How does an antibody grip a surface that mixes opposite charges with greasy patches? The site on this antibiotic biosynthesis monooxygenase from Pseudomonadota poses that problem: acidic and basic side chains share helices with exposed hydrophobic ones. All structures and binding effects here come from computation, not from laboratory measurement.

Target: MLTLIAYLHAKPEKREALEQILRSLVEPTRLEPDCIDYHFHRSVDDPNLFMFYENWRSRESLDQHLAMPHLANFWEHRLDYLESDVDLQFFEMQSALPVSA

Starting antibody Fv: VH: DVQLQESGPSLVKPSQTLSLTCSVTGDSITRTIWSWIRKFPGNRLEYMGYVDPNGYTRYNPSLKSRISITRDTSKNQYYLDLNSVTTEDTATYYCANLIKGYWGQGTLVTVSA VL: DIVLTQSPATLSVTPGNSVSLSCRASQSVYTELHWYQQKSHESPRLLIKYASERASGIPSRFRGRGRGTRFRLSINSVETEDFGMYFCQQNFFGRFTFGGGTKLEIK

Co-folded model of the target and the binder:
Amino acid sequence: MLTLIAYLHAKPEKREALEQILRSLVEPTRLEPDCIDYHFHRSVDDPNLFMFYENWRSRESLDQHLAMPHLANFWEHRLDYLESDVDLQFFEMQSALPVSA
Amino acid sequence: DVQLQESGPSLVKPSQTLSLTCSVTGDSITRTIWSWIRKFPGNRLEYMGYVDPNGYTRYNPSLKSRISITRDTSKNQYYLDLNSVTTEDTATYYCANLIKGYWGQGTLVTVSA
Amino acid sequence: DIVLTQSPATLSVTPGNSVSLSCRASQSVYTELHWYQQKSHESPRLLIKYASERASGIPSRFRGRGRGTRFRLSINSVETEDFGMYFCQQNFFGRFTFGGGTKLEIK
């Protein structure tokens, strides 16, 4: 299981367009069989800062996801929307998953 | 076990289209990304392109005007067409799944008059 | 595209000695960097995935490390079956590229 945290900092004049694009990734991504969690966030303090919190079954499944059209097309044009490039941080969960009640 | 096998002509004349078939057994070509790669006589590898589970293709920009990758899901095969070949297209051509690390045996294609 | 530059182009070694091969990416690929071995008349064989994970069946003398733009493959106590070509490969966001290769040959 692999966790990805992605930070995206929008150009102020592109923020609404970026948010629409990023929100559109959520439903197609959640339909991928190996997607465990896919959550889109906006910063409470900086309206131009967005974040994805993601959990994937394996590095291979994340690798395949990142090559899919809904991501790869955005990725090629991402700098049109961003003040700085995407910050990707990868983690392995060290605590156990919660036991269901 | 997953196996990939390239097939097609070993000799193609300049200006013609190079056409290859990859036959896949042991896995479905509709589940993951399936690629074409070539190795030139100097041992240089070049990634050519892929087809994804939805039939979307993505190509190496240096080949974009000449390359086509298609598939036939009922036969579990995918194909390479490279148009307008020259002697510089002489290479060993591989089909592969680079996500899972599977490769075919490779087929040498010579472009010569 | 992300360019992978491998060095050295050729590395001569006496069996039993250790070597280290270098791969540099033109931009960060995080840990999305893989190593392949290709012997004469064979297809490439995956050695290391995701910078440091040995593929199934790969001996422990092969070790990978690195992140971002700088990666290394180490082979401790080179054996005669280790001679051949070594390639690094990346596929960050669906843009697959290979390095130019390092030839490991007997001294």
């Amino acid at each position: 299981m692999l966790t990805l945290i992605a930070y995206l900092h929008a150009k102020p004049e592109k923020r609404e367009a970026l948010e629409q694009i990023l929100r559109s990734l959520v439903e197609p991504t959640r339909l991928e069989p190996d997607c465990i969690d896919y959550h889109f966030h906006r910063s409470v303090d900086d309206p131009n800062l967005f974040m994805f919190y993601e959990n994937w079954r394996s590095r291979e499944s994340l690798d395949q996801h990142l090559a899919m059209p809904h991501l790869a097309n955005f990725w090629e044009h991402r700098l049109d929307y961003l003040e700085s490039d995407v910050d990707l941080q990868f983690f392995e969960m060290q605590s156990a998953l919660p036991v269901s009640a | 076990d997953v196996q990939l096998q390239e097939s097609g002509p070993s000799l193609v004349k300049p200006s013609q289209t190079l056409s290859l078939t990859c036959s896949v057994t042991g896995d479905s070509i509709t589940r993951t990304i399936w690629s074409w790669i070539r190795k030139f006589p100097g041992n240089r590898l070049e990634y050519m392109g892929y087809v994804d589970p939805n039939g979307y293709t993505r190509y190496n920009p240096s080949l974009k005007s000449r390359i086509s990758i298609t598939r036939d899901t009922s036969k579990n095969q995918y194909y390479l067409d490279l148009n307008s070949v020259t002697t510089e297209d002489t290479a060993t051509y591989y089909c592969a799944n680079l996500i899972k690390g599977y490769w075919g045996q490779g087929t040498l294609v010579t472009v010569s008059a | 595209d992300i360019v992978l530059t491998q060095s050295p182009a050729t590395l001569s070694v006496t069996p039993g000695n250790s070597v280290s091969l270098s791969c540099r990416a033109s931009q960060s690929v995080y840990t999305e960097l893989h190593w392949y071995q290709q012997k004469s008349h064979e297809s490439p064989r995956l050695l290391i995935k995701y910078a440091s994970e040995r593929a199934s069946g790969i001996p422990s003398r092969f070790r990978g490390r690195g992140r971002g733009t700088r990666f290394r493959l180490s082979i401790n106590s080179v054996e005669t079956e280790d001679f051949g070509m070594y390639f690094c490969q990346q596929n960050f966001f669906g843009r697959f590229t290979f390095g130019g290769g390092t030839k490991l040959e007997i001294k």

Numbering is sequential along each chain. Antibody residues are marked heavy or light, and unmarked residues belong to the target. Each variant is built on, and compared with, the best design so far: the incumbent.

## Light E32T

Q: Light E32, in CDR-L1, forms a salt bridge with R59 but lies near the negative D63. What does light E32T do?

A: It is expected to enhance affinity greatly and becomes the incumbent. The threonine only grazes D63. Removing the repulsion probably outweighs losing the salt bridge.

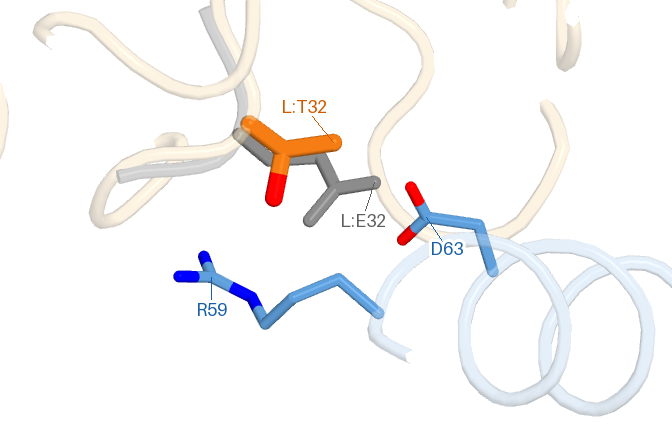
Light E32T beside R59 and D63, with the old side chain gray, the new one orange and target residues blue. Only one of the repeated predictions is pictured each time, with dashes for its possible hydrogen bonds; the description keeps to bonds found in a majority of the models.

## Heavy R58D

Q: Heavy R58, in CDR-H2, makes a salt bridge with E76. What happens when heavy R58D reverses the charge?

A: The variant ranks far worse, and no reliable bound structure emerges. Aspartate likely turns attraction to E76 into repulsion.

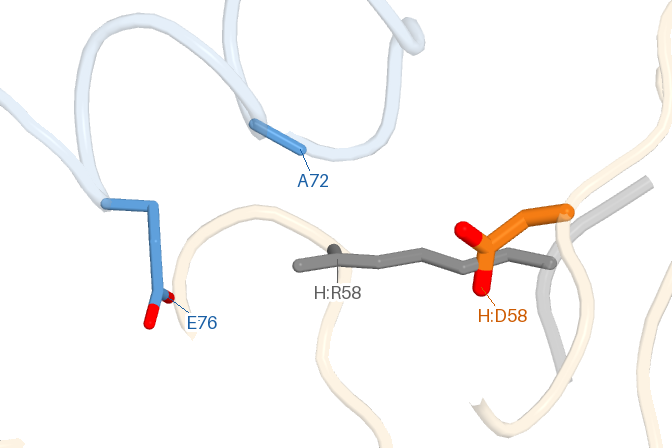
Heavy R58D with the target's A72 and E76.

## Light Y50D and F93Y

Q: Light Y50, in CDR-L2, lies against R59, E60 and D63, hydrogen bonding to D63 and the backbone of the other two. Light F93, in CDR-L3, contacts L66, W75 and L88. How do light Y50D and F93Y fare together?

A: They are predicted to bind far worse, with no dependable placement on the target. An aspartate near E60 and D63 is a plausible culprit, but the two effects cannot be separated here.

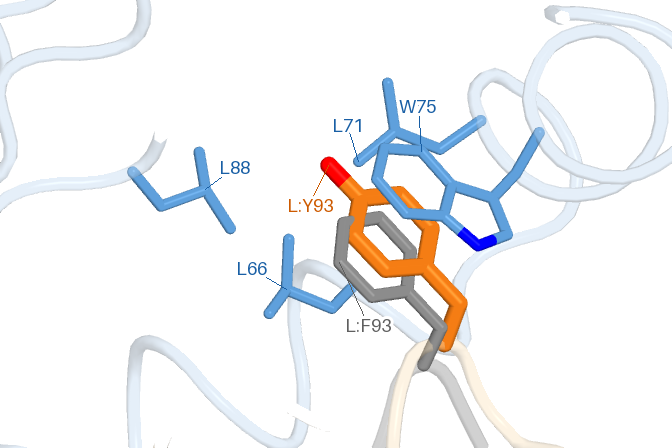
Light F93Y with the target's L66, L71, W75 and L88.

## Heavy N54I and light Y50S

Q: Heavy N54, in CDR-H2, has no consistent target contact, while light Y50 covers R59, E60 and D63. What comes of heavy N54I with light Y50S?

A: The pair is expected to reduce affinity sharply. The isoleucine reaches M68, but the serine only brushes R59, and light Y30 loses its packing against L88. Losing the tyrosine's broad contact probably costs more than the isoleucine adds.

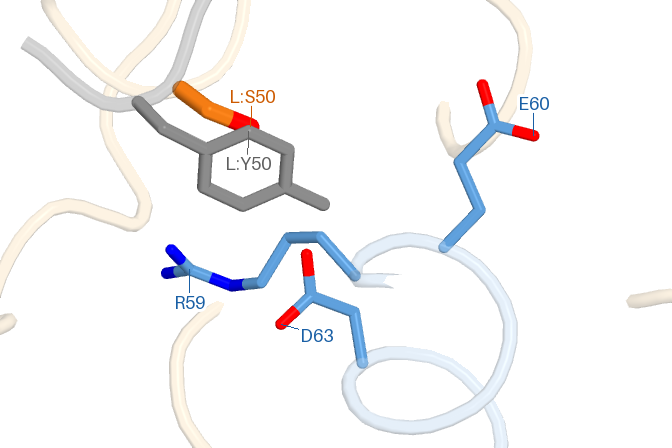
Light Y50S with the target's R59, E60 and D63.

## Heavy T32S

Q: Heavy T32, in CDR-H1, rests against Q64. What does removing a methyl group with heavy T32S do?

A: This variant ranks better and takes over as incumbent. The serine hydrogen bonds to Q64, perhaps because its hydroxyl can orient more freely.

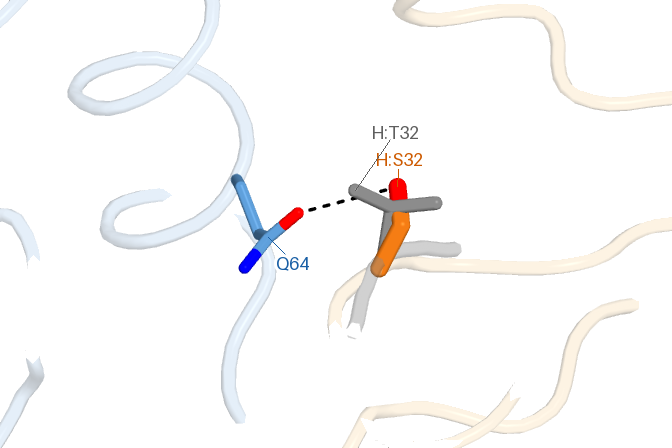
Heavy T32S beside the target's Q64.

## Heavy R31S

Q: Heavy R31, also in CDR-H1, hydrogen bonds to Q64 through its backbone. How does heavy R31S compare?

A: Predicted binding is about the same, so the incumbent stays. The serine makes only marginal contact with Q64, suggesting that neither the arginine side chain nor that bond contributes much.

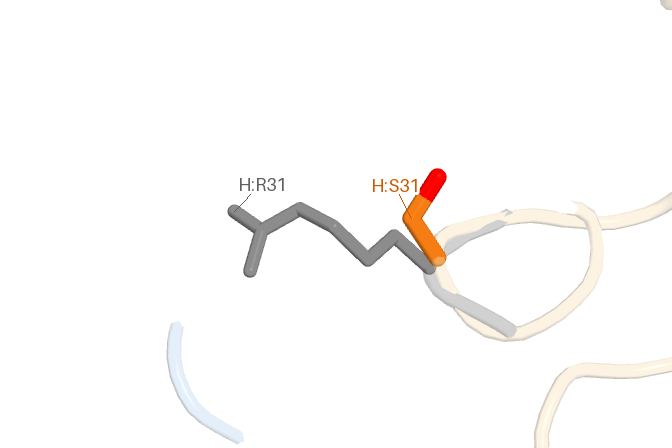
Heavy R31S, with no target residue near enough to be drawn.

## Light T32Q

Q: In the incumbent, light T32 hydrogen bonds to R59. What about the longer side chain of light T32Q?

A: It is predicted to bind worse, although the glutamine bonds to both R59 and D63. The contacts don't explain this, but a longer side chain may be harder to accommodate.

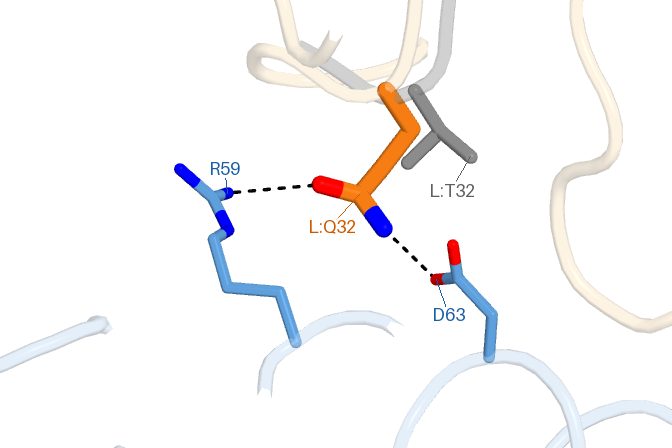
Light T32Q with the target's R59 and D63.

## Heavy S32D and R58I

Q: Heavy S32 hydrogen bonds to Q64, and heavy R58 pairs with E76. How do heavy S32D and R58I change things?

A: The variant ranks worse. The aspartate touches Q64 but approaches the target's negative D34, and the isoleucine contacts P69 instead of E76. Elsewhere, heavy I33 and D52 gain contacts while heavy R31 and light Y30 lose hydrogen bonds. The new repulsion, the missing salt bridge or both could be responsible.

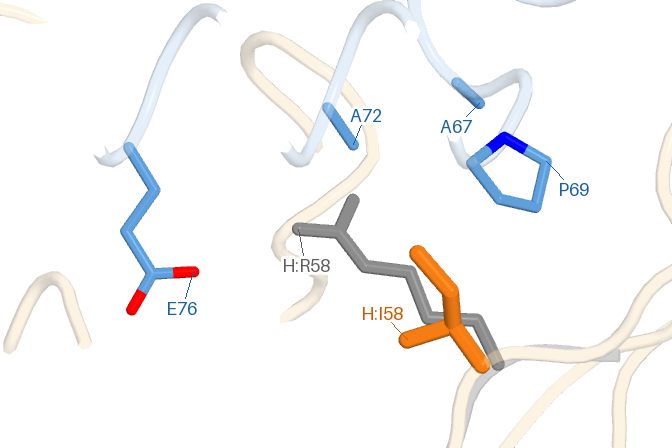
Heavy R58I with the target's A67, P69, A72 and E76.

## Heavy Y56F and R58L

Q: In CDR-H2, heavy Y56 sits against P69 while heavy R58 pairs with E76. What follows from heavy Y56F and R58L?

A: Together they are expected to reduce affinity. The phenylalanine keeps the P69 contact, but the leucine merely skims A72 and N73. The lost salt bridge is the likelier cause, though neither mutation is tested alone.

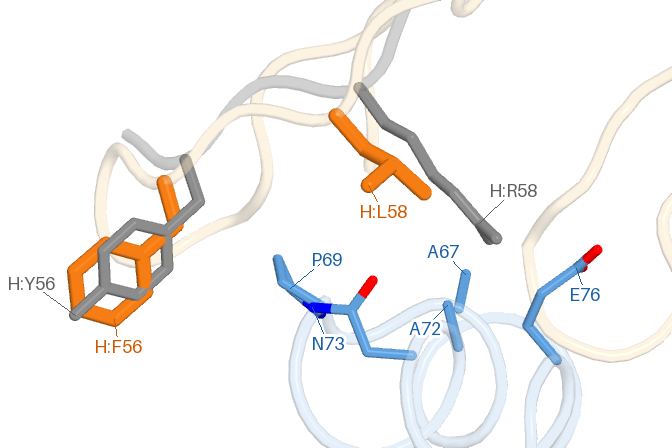
Heavy R58L and Y56F with the target's A67, P69, A72, N73 and E76.

## Light Y50E

Q: Light Y50 lies across R59, E60 and D63 and hydrogen bonds to D63. What does light E50 make of these neighbors after light Y50E?

A: The variant is predicted to bind far worse and has no convincing bound arrangement. Glutamate could pair with R59, but losing the ring and facing two acids probably dominate.

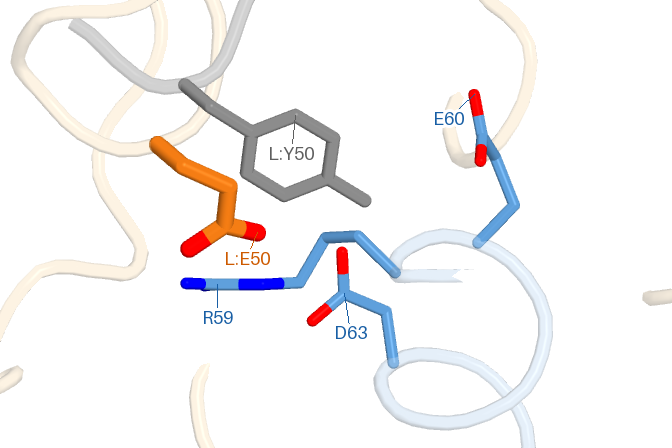
Light Y50E with the target's R59, E60 and D63.

## Heavy S32I and light Y50D

Q: Heavy S32 bonds to Q64, and light Y50 contacts R59, E60 and D63. Where do heavy S32I and light Y50D land?

A: They rank far worse, and the modelled placement is unreliable. Every replacement of light Y50 has come with a large drop, which points to that position and leaves the isoleucine's effect unknown.

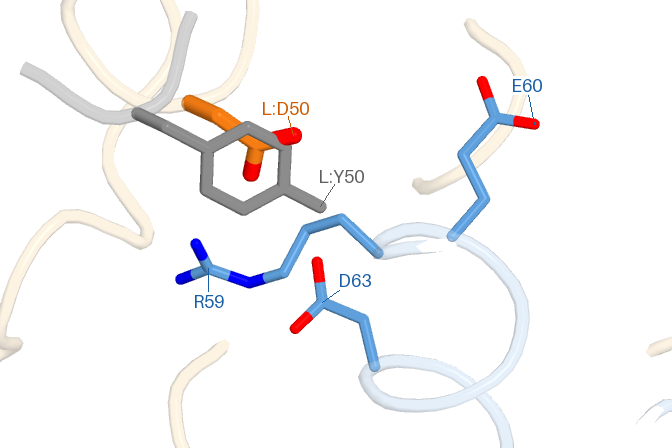
Light Y50D with the target's R59, E60 and D63.

## Heavy I99T and light F93Y

Q: Heavy I99, in CDR-H3, presses against E60 and D63, and light F93 against L66, W75 and L88. What is the effect of heavy I99T with light F93Y?

A: The pair is expected to enhance affinity, and both mutations enter the incumbent. The threonine keeps E60, while the tyrosine contacts L66, W75 and E76. Light Q27 gains a hydrogen bond to R78, light Y30 reaches V86 and light F92 reaches L66. Heavy R31 and S32 lose their bonds to Q64, and heavy P53 leaves M68. More polar side chains may suit the nearby acids, but neither mutation can take the credit alone.

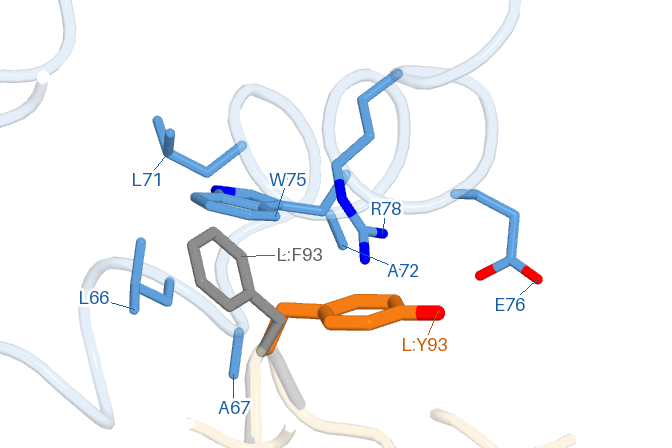
Light F93Y with target residues including L66, W75, E76 and R78.

## Light F92L

Q: Light F92, in CDR-L3, nestles against L66, W75 and L88. How does the smaller hydrophobe in light F92L perform?

A: It ranks far worse. Leucine retains only W75, probably leaving the patch poorly covered while light Y93 sits toward E76.

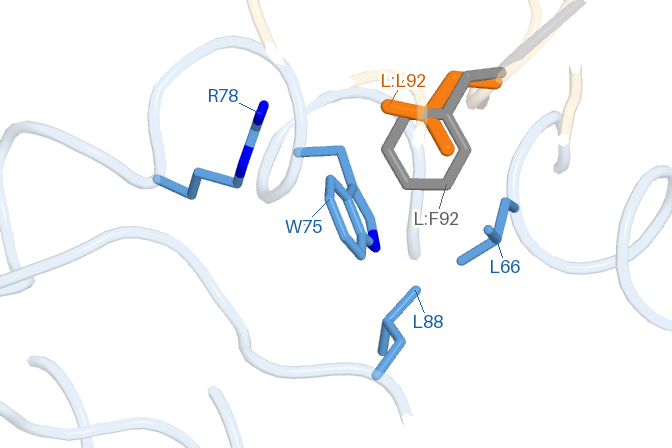
Light F92L with the target's L66, W75, R78 and L88.

## Light F92L and Y93F

Q: Light F92 contacts L66, W75 and L88, and light Y93 contacts L66, W75 and E76. What if light F92L comes with light Y93F?

A: Predicted affinity is roughly unchanged, and the incumbent stays. The leucine again touches only W75, but the phenylalanine spans L66, L71, W75 and L88, and light Y30 shifts from V86 to W75. Light Y93F thus offsets the predicted cost of light F92L, probably by covering L88 again.

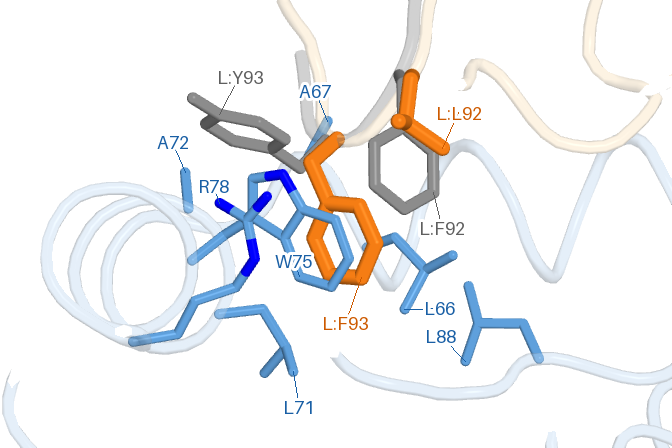
Light Y93F and F92L with target residues including L66, L71, W75 and L88.

## Heavy Y56M and light Y93L

Q: Heavy Y56 touches P69, and light Y93 touches L66, W75 and E76. What do heavy Y56M and light Y93L yield?

A: The variant ranks about level and is not kept. The leucine holds L66 and W75, while the methionine finds no lasting contact. The heavy R58 salt bridge disappears, as do hydrogen bonds from heavy Y50 to A67 and light Q27 to R78. The contacts don't explain why these losses are tolerated.

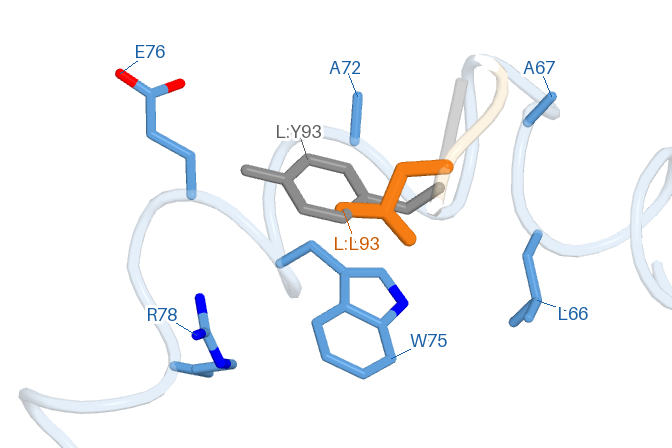
Light Y93L with target residues including L66, W75 and E76.

## What the target wants

The best design carries light E32T and F93Y with heavy T32S and I99T. It is predicted to bind far better than the start, with a confidently modelled interface.

Its sequence: VH: DVQLQESGPSLVKPSQTLSLTCSVTGDSITRSIWSWIRKFPGNRLEYMGYVDPNGYTRYNPSLKSRISITRDTSKNQYYLDLNSVTTEDTATYYCANLTKGYWGQGTLVTVSA VL: DIVLTQSPATLSVTPGNSVSLSCRASQSVYTTLHWYQQKSHESPRLLIKYASERASGIPSRFRGRGRGTRFRLSINSVETEDFGMYFCQQNFYGRFTFGGGTKLEIK

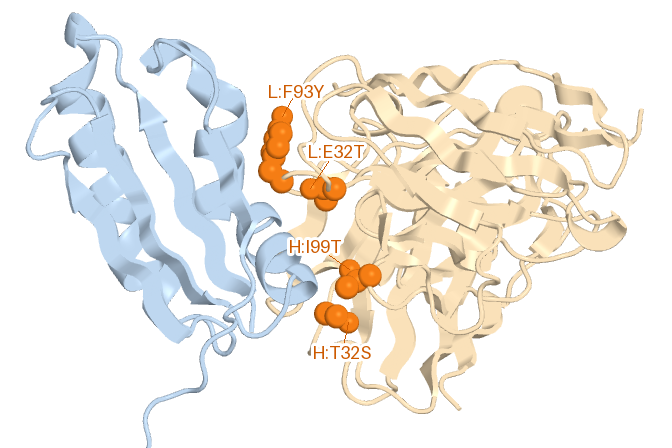
The whole final complex, with the target pale blue, the binder pale orange and side chains that differ from the start as orange spheres.

Around R59, E60 and D63, the predictions favor tyrosine at light 50 and a small, neutral, polar residue at light 32, supported by hydrogen bonds from light T31 and N91. They disfavor acids at either position, despite the nearby arginine.

Over L66, W75 and L88, they favor hydrophobic coverage from light 92 and 93. Phenylalanine at one of the two appears important, so avoid leucine at light 92 beside tyrosine at light 93.

Facing E76, they favor arginine at heavy 58, alongside light R95. Aspartate there is strongly disfavored, and both variants with a hydrophobe there rank worse, though the salt bridge itself is not always essential. Serine is preferred to threonine at heavy 32, threonine at heavy 99 is supported only together with light Y93, and heavy 31 appears permissive.